# Editing a nanobody against a Chloroflexota oxidoreductase-domain protein

The nanobody covered a surface made of a short strand, the helices beside it and a loop bearing an arginine and an aspartate. This surface belonged to a pyruvate:ferredoxin oxidoreductase core domain-containing protein from Chloroflexota, of which the sequence below may be one domain. All structures and outcomes described here were predicted by computation, and none was measured.

Target: MGIIASGSADPAVQEARDLLAKQGIKTDYLRIRSLPFDTEVEDFLKKHEQLVVLDINRDGQLNQLLTMTYPVYSEKTTSLAHLDGLPLNAKWVETHILSLVEVK

Starting nanobody: QVQLQESGGGLVQAGGSLRLSCAASGGIDSDAPMGWFRQAPGKEREFVAASGWSSRFTYYADSVRGRFTISRDNAKNTVYLEMNSLKPEDTAVYYCAAIDSYLTNLRRPKFYDFWGQGTQVTVSS

In silico complex, binder last:
């Protein structure tokens, strides 16, 4: 499982990864800091069978940019968008990643 | 209870055009992601086109890109599929679908929470 997020989501993602690891779910994490995307972004997309892109906006703008730039990976890339106006927290991230694992 | 109703299907000659409509009712968010899938006899349901949140982004299967256009009228809670340059291989039951979740993958049927009953499109040679 690969997790992709921007800087504002970083603290919640780091804690959620610890929670997921305690449940035996291994994750890798790529933090996007700038545009345009560099080659490590494509390498990360390629090496994972399943990806989740965490966005803090309804439109999933980071996921849209990734799938427009690298359309070959779009089917394995799932958007998780935080829509509710509350502060992003690790439990929310963990809960939705667990739900995604159960779809598979 | 969310309901999706497709209309606009029918019989058309190759090279022709059709416009499908899908009206949503029953409490779904007016800008929720919506998409079109199709299923030919003996085949799996396949992705055709989708509109993400608020209609800002549209997505197409390679087999229909440049021929089909998805559009949306949020005031009517209706999504459209304008199909041009139709081919016999476009013959299928076309399904409208919608997502009501924080997790979205617009190309995969398993991520769609609500489905219409389908409308038949038949393209004769």
């Amino acid at each position: 499982m690969g997790i992709i997020a921007s800087g504002s989501a970083d603290p919640a993602v780091q804690e959620a990864r610890d929670l997921l690891a305690k449940q035996g779910i291994k994750t890798d994490y790529l933090r996007i800091r700038s545009l345009p995307f560099d080659t490590e972004v494509e390498d990360f997309l390629k090496k994972h069978e399943q990806l989740v892109v965490l966005d803090i906006n309804r439109d999933g703008q980071l996921n849209q940019l990734l799938t427009m730039t690298y359309p070959v990976y779009s089917e394995k890339t799932t958007s998780l968008a935080h829509l509710d106006g509350l502060p992003l927290n690790a439990k929310w991230v963990e809960t939705h990643i667990l739900s995604l694992v159960e779809v598979k | 209870q969310v309901q999706l109703q497709e209309s606009g299907g029918g019989l058309v000659q190759a090279g022709g055009s059709l416009r499908l409509s899908c009206a949503a009712s029953g409490g779904i968010d007016s800008d929720a992601p919506m998409g079109w899938f199709r299923q030919a006899p003996g085949k799996e349901r396949e992705f055709v086109a989708a509109s993400g949140w608020s209609s800002r982004f549209t997505y197409y299967a390679d087999s229909v890109r440049g021929r089909f256009t998805i559009s949306r009228d949020n005031a009517k809670n209706t999504v459209y599929l304008e199909m041009n340059s139709l081919k016999p291989e476009d013959t299928a039951v076309y399904y409208c679908a919608a997502i009501d979740s924080y997790l979205t993958n617009l190309r995969r049927p398993k991520f769609y929470d609500f489905w219409g009953q389908g409308t038949q499109v038949t393209v004769s040679s």

Residues are numbered sequentially along each chain, without an antibody numbering scheme. Initially, the binder's CDR1 and CDR2 met target R58, D59, Q64 and M68. CDR3 ran along the target's T77–A81 strand and reached the neighbouring helices. Each variant was made from the current lead and compared with it.

## Y59→N and Y102→I

Together, Y59→N in CDR2 and Y102→I in CDR3 were predicted to be advantageous. Binder Y59 had only grazed target Q64 and T67, and asparagine made no stable contact. I102 kept the tyrosine's backbone hydrogen bond to target A81 and its packing against W92 and H96, while exchanging L83 for L80. A branched aliphatic side chain plausibly suited this largely hydrophobic patch, although neither edit was tested alone. This variant became the current lead.

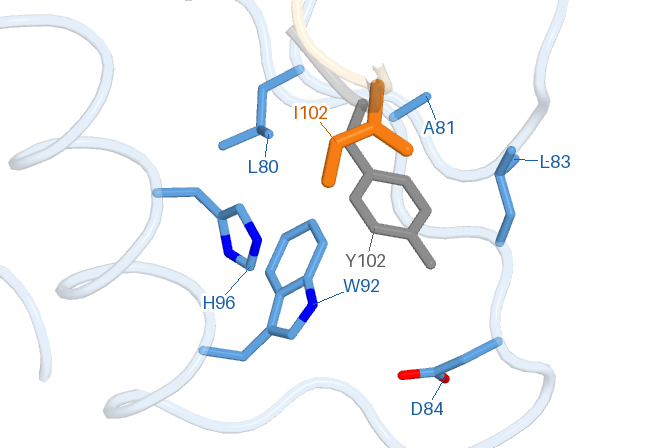
Y102→I beside target L80, A81, L83, W92 and H96, with the old side chain gray, the new one orange and target residues blue. Each close-up shows one of several predicted models, with close polar atoms joined by dashes; the discussion ignores those that don't recur across predictions.

## T104→A and R107→A

The CDR3 pair T104→A and R107→A was predicted to be severely damaging. Binder T104 had formed a backbone hydrogen bond with target S79, and R107 had rested against S74 and E75. The variant could not be placed confidently on the target. Alanine can make the same backbone bond, so the cause may have been the loss of threonine's preference for extended conformations, of arginine's contacts, or both.

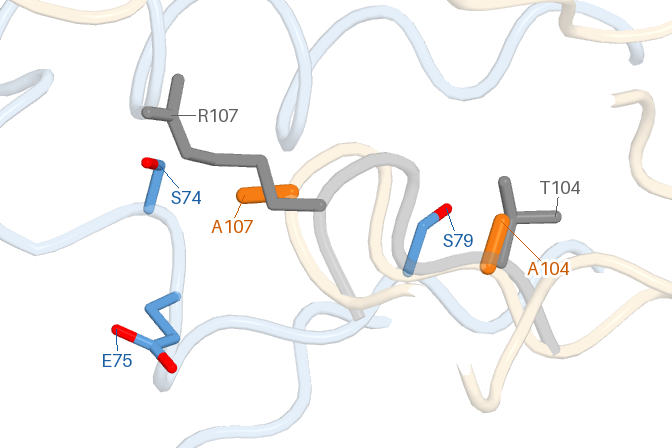
T104→A and R107→A with target S74, E75 and S79.

## F111→D

F111→D in CDR3 underperformed in silico. The binder's phenylalanine had covered target T78, L100 and V103, whereas aspartate held no lasting contact. A short, charged side chain was probably a poor partner for this mostly nonpolar patch.

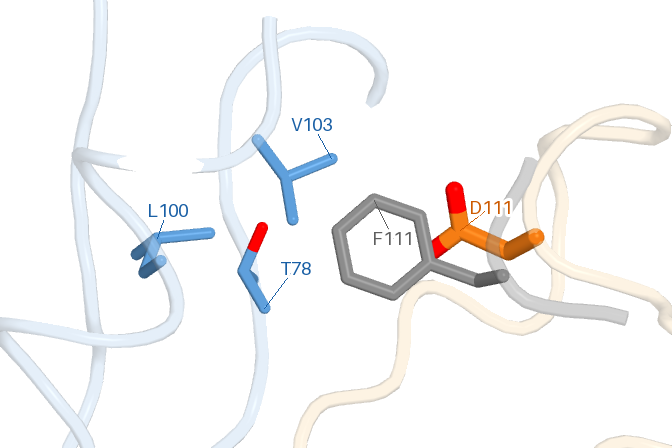
F111→D with target T78, L100 and V103.

## F111→H

Predictions marked F111→H as strongly damaging. No reliable binding geometry emerged, so no new contacts could be assigned. Histidine's smaller, more polar ring may have substituted poorly against target L100 and V103, but this did not explain why it fared worse than aspartate.

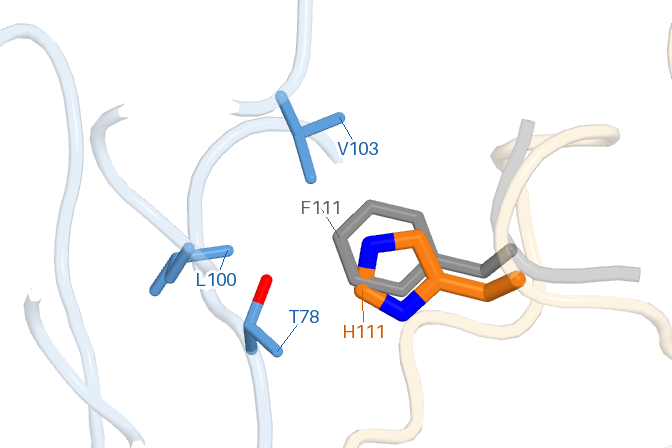
F111→H with target T78, L100 and V103.

## R108→N

With R108→N in CDR3, the design underperformed in silico. The binder's arginine had lain against target E75, which the shorter, neutral asparagine scarcely reached. Elsewhere, the salt bridge from binder D29 to target R58 and the backbone bond from binder I102 to target A81 disappeared, suggesting a wider shift.

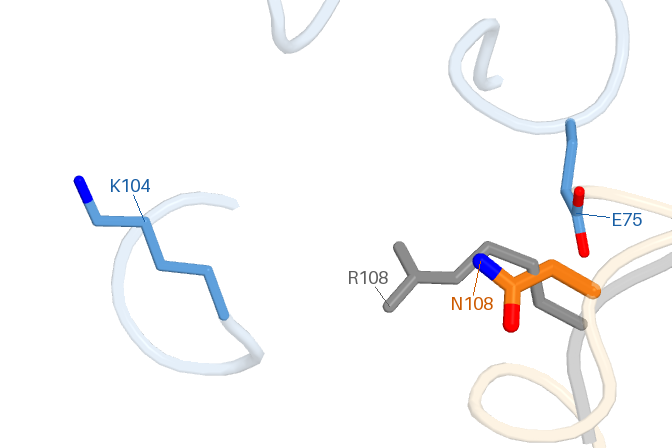
R108→N with target E75 and K104.

## F111→Y

F111→Y was predicted to be damaging. The binder's tyrosine packed against target T78 and hydrogen-bonded to it, but gave up L100 and V103. The new polar bond apparently did not compensate for the lost hydrophobic contact.

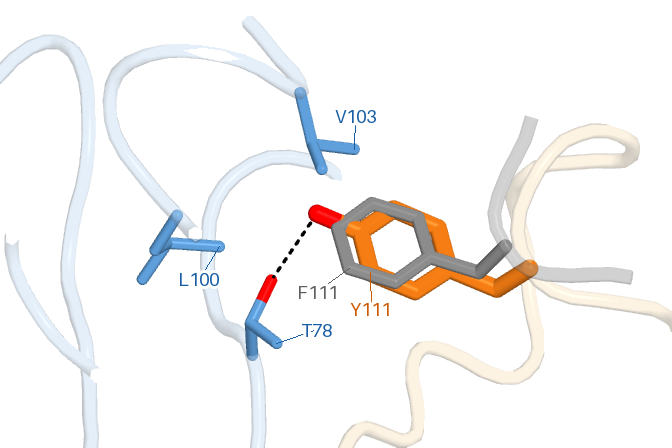
F111→Y with target T78, L100 and V103.

## R108→K

The variant carrying R108→K underperformed the current lead in silico. Lysine preserved both the positive charge and the packing against target E75, although binder L103 lost touch with target L100. Charge alone therefore seemed insufficient. Arginine's broad guanidinium group may have mattered, but the local contacts did not show how.

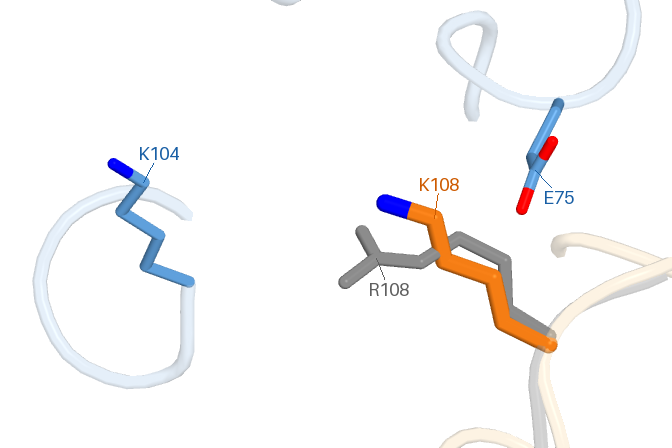
R108→K with target E75 and K104.

## L103→Y

L103→Y in CDR3 outperformed the current lead in silico. The binder's tyrosine retained leucine's contacts with target T78, L80 and L100, and added packing against H96 and a hydrogen bond to its backbone. The longer side chain appeared to bridge strand and helix, gaining a polar bond without surrendering nonpolar contact. The edit was carried forward.

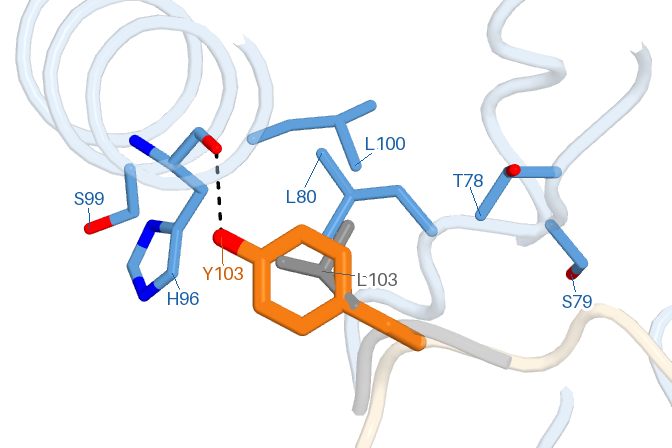
L103→Y with target T78, S79, L80, H96, S99 and L100.

## W53→L and N105→Q

Combining W53→L in CDR2 with N105→Q in CDR3 was predicted to be highly damaging. Binder W53 had packed against target R58 and D59 and bonded to the R58 backbone, whereas leucine touched only D59. Q105 kept asparagine's bonds to the target backbone at E75 and T77 and added one at S74, but lost the hydrogen bond to T78. Either the missing aromatic ring or the longer amide could have been responsible.

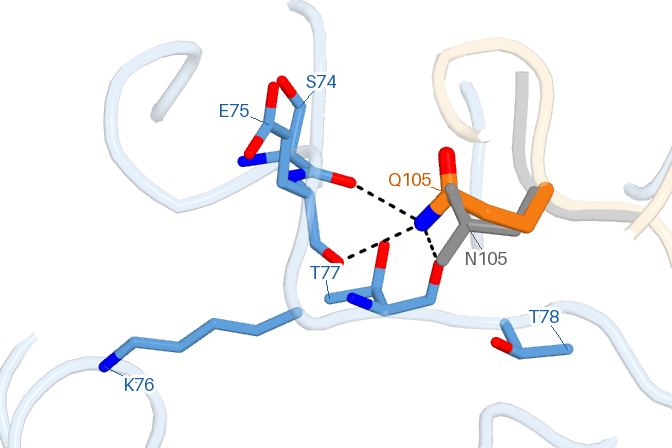
N105→Q with target S74, E75, K76, T77 and T78.

## F57→G

F57→G in CDR2 was predicted to be advantageous. Binder F57 had packed against target Q64 and M68, and glycine merely brushed M68. However, binder W53 gained a backbone hydrogen bond to target Q64, while binder S54 bonded to target R58 and binder D31 packed against it. Binder W53 and Y103 lost their bonds to the target backbone. Removing the side chain may have let CDR2 settle more favorably. This variant became the current lead.

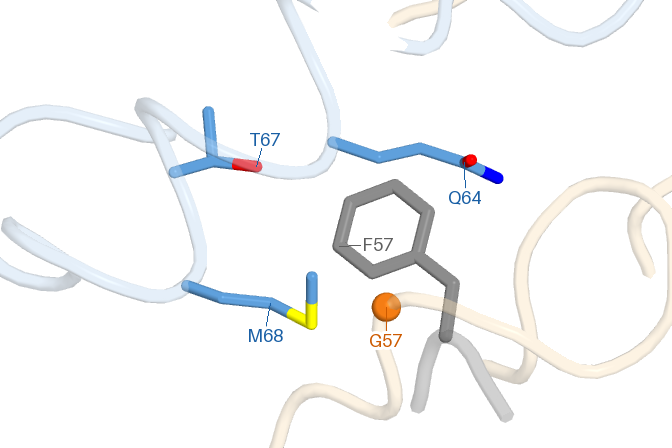
F57→G with target Q64, T67 and M68.

## N105→G and R108→L

The variant with N105→G and R108→L underperformed badly in silico, and its placement on the target was uncertain. The edits removed the binder amide that had bonded to target E75, T77 and T78, along with the arginine beside E75. Neither replacement offered side-chain hydrogen bonds, which probably left this polar edge poorly matched.

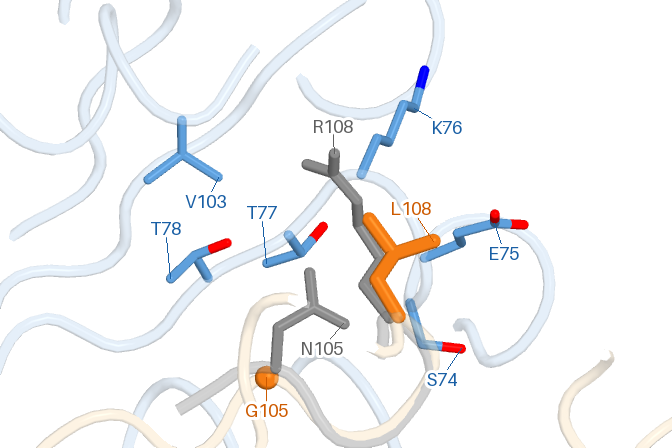
N105→G and R108→L, laid onto the earlier design's pose, with target S74, E75, K76, T77, T78 and V103.

## W53→H and R107→I

W53→H with R107→I was predicted to be very damaging. Binder H53 still packed against target R58 and D59, but bonded to the R58 backbone instead of Q64, and neighbouring S54 lost both its hydrogen bonds. Binder I107 stayed against target S74 and E75 but lacked arginine's bond to S74. Packing thus survived while several polar links were lost, and the blame could not be divided between the edits.

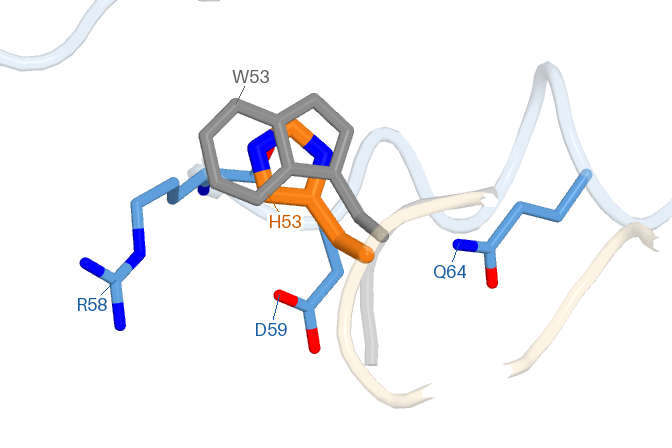
W53→H with target R58, D59 and Q64.

## R108→Y and K110→G

In silico, the CDR3 pair R108→Y and K110→G underperformed by a wide margin. Binder R108 had contacted target E75, and K110 had leaned on V103. Neither replacement kept a persistent contact. The loss of two long, basic side chains may have loosened this end of the loop.

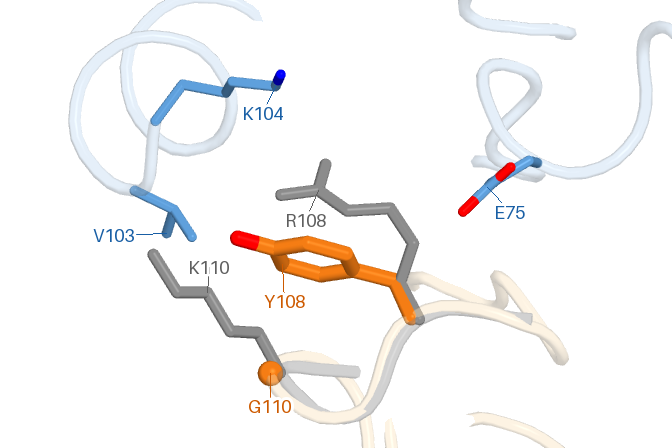
R108→Y and K110→G with target E75, V103 and K104.

## D31→W and T104→W

Introducing D31→W in CDR1 and T104→W in CDR3 was predicted to be severely damaging, and no dependable complex was obtained. Binder D31 had formed a salt bridge with target R58, which tryptophan could not reproduce. A bulky ring at binder position 104 might also have disrupted backbone pairing with target S79.

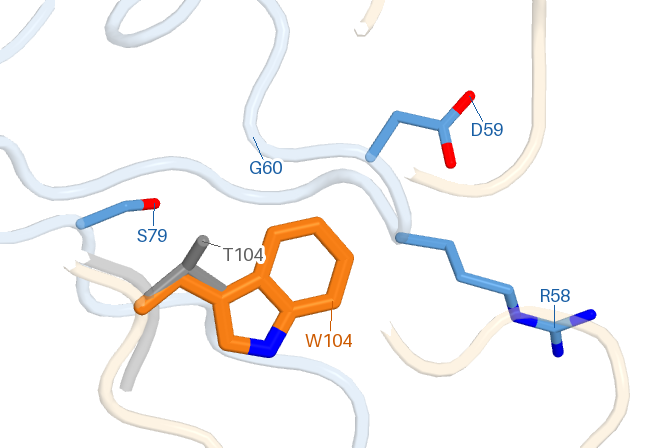
T104→W with target R58, D59, G60 and S79.

## F111→M

F111→M underperformed in silico. The binder's methionine touched target T78 but not L100 or V103. Hydrophobicity alone seemed insufficient: across the replacements tried, the predictions pointed to a need for phenylalanine's flat, wholly nonpolar ring.

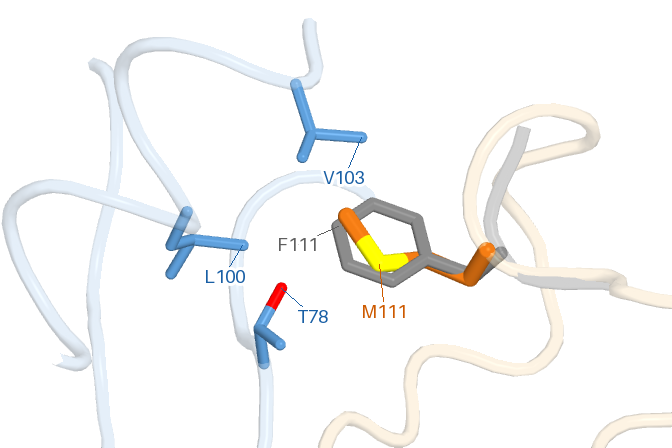
F111→M with target T78, L100 and V103.

## R56→H

For R56→H in CDR2, the predicted effect was strongly damaging. The binder's arginine had made a salt bridge with target D59 and a hydrogen bond to Q64, while histidine hardly met either. Being shorter and mostly uncharged, it probably could not serve both partners. Nearby contacts from binder D31, W53 and S54 were also lost.

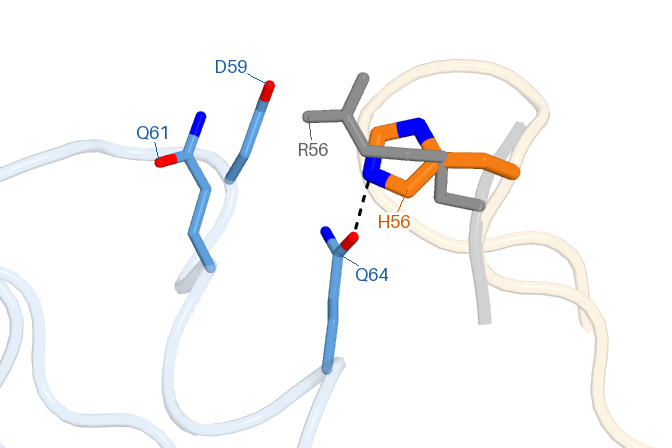
R56→H with target D59, Q61 and Q64.

## I102→L and R108→H

The CDR3 edits I102→L and R108→H substantially underperformed in silico. Binder L102 kept the backbone bond to target A81 and packing against L83, but lost L80 and H96. Binder H108 left target E75 and only skimmed K104. Leucine's different branching may have fitted less well, although earlier edits at position 108 had been damaging on their own.

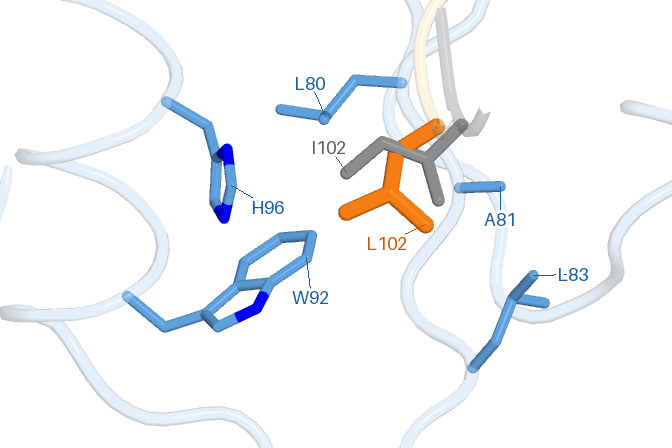
I102→L with target L80, A81, L83, W92 and H96.

## G57→K

G57→K was predicted to be damaging. The binder's lysine packed against target Q64, but the contacts that binder D31, W53 and S54 had gained with glycine vanished. Lysine and phenylalanine both touched Q64 and both trailed glycine, supporting the inference that a large side chain here hindered the rest of the loop.

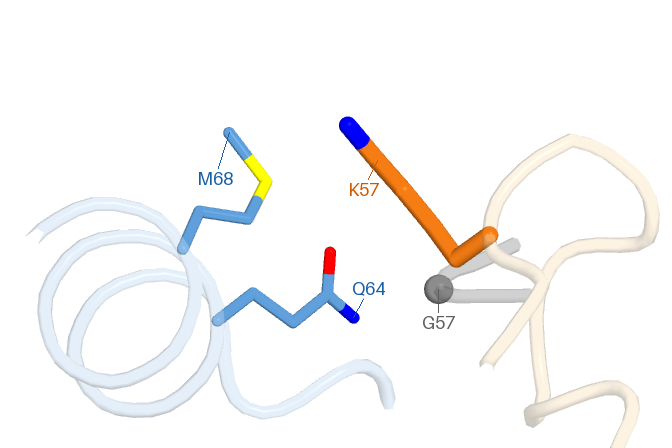
G57→K, with the old binder laid onto the new pose, beside target Q64 and M68.

## The final design

The best design carried F57→G, Y59→N, Y102→I and L103→Y. It far outperformed the starting nanobody in silico, and its interface was predicted with confidence.

Final nanobody: QVQLQESGGGLVQAGGSLRLSCAASGGIDSDAPMGWFRQAPGKEREFVAASGWSSRGTNYADSVRGRFTISRDNAKNTVYLEMNSLKPEDTAVYYCAAIDSIYTNLRRPKFYDFWGQGTQVTVSS

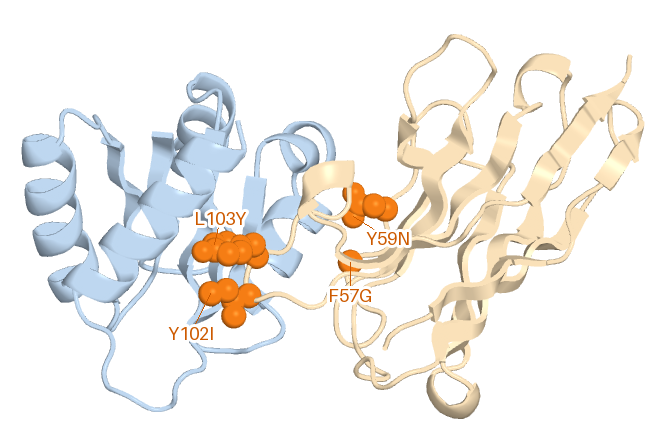
The final complex, with the target pale blue, the binder pale orange and side chains that differ from the start as orange spheres.

## What the predictions favored

Along the target strand, the predictions favored backbone pairing of binder positions 102 and 104 with target A81 and S79. The adjacent hydrophobic surface suited a branched I102 against target L80, L83 and H96, a tyrosine at 103 reaching target L80, H96 and L100, and phenylalanine at 111 over target T78, L100 and V103.

At the charged loop, the favored design set binder D29 and D31 against target R58, and binder R56 against target D59 and Q64. Binder W53 supplied packing and S54 hydrogen bonds, with glycine at 57 apparently leaving them room. Along target S74–T78, it kept the short amide of binder N105 and the arginines at 107 and 108.

The predictions argued against bulk at binder position 57, histidine at 56, and every replacement tried at 108 or 111, even conservative ones. Evidence for binder positions 31, 53, 102, 104, 105, 107 and 110 came only from paired edits, so their individual requirements remained less certain.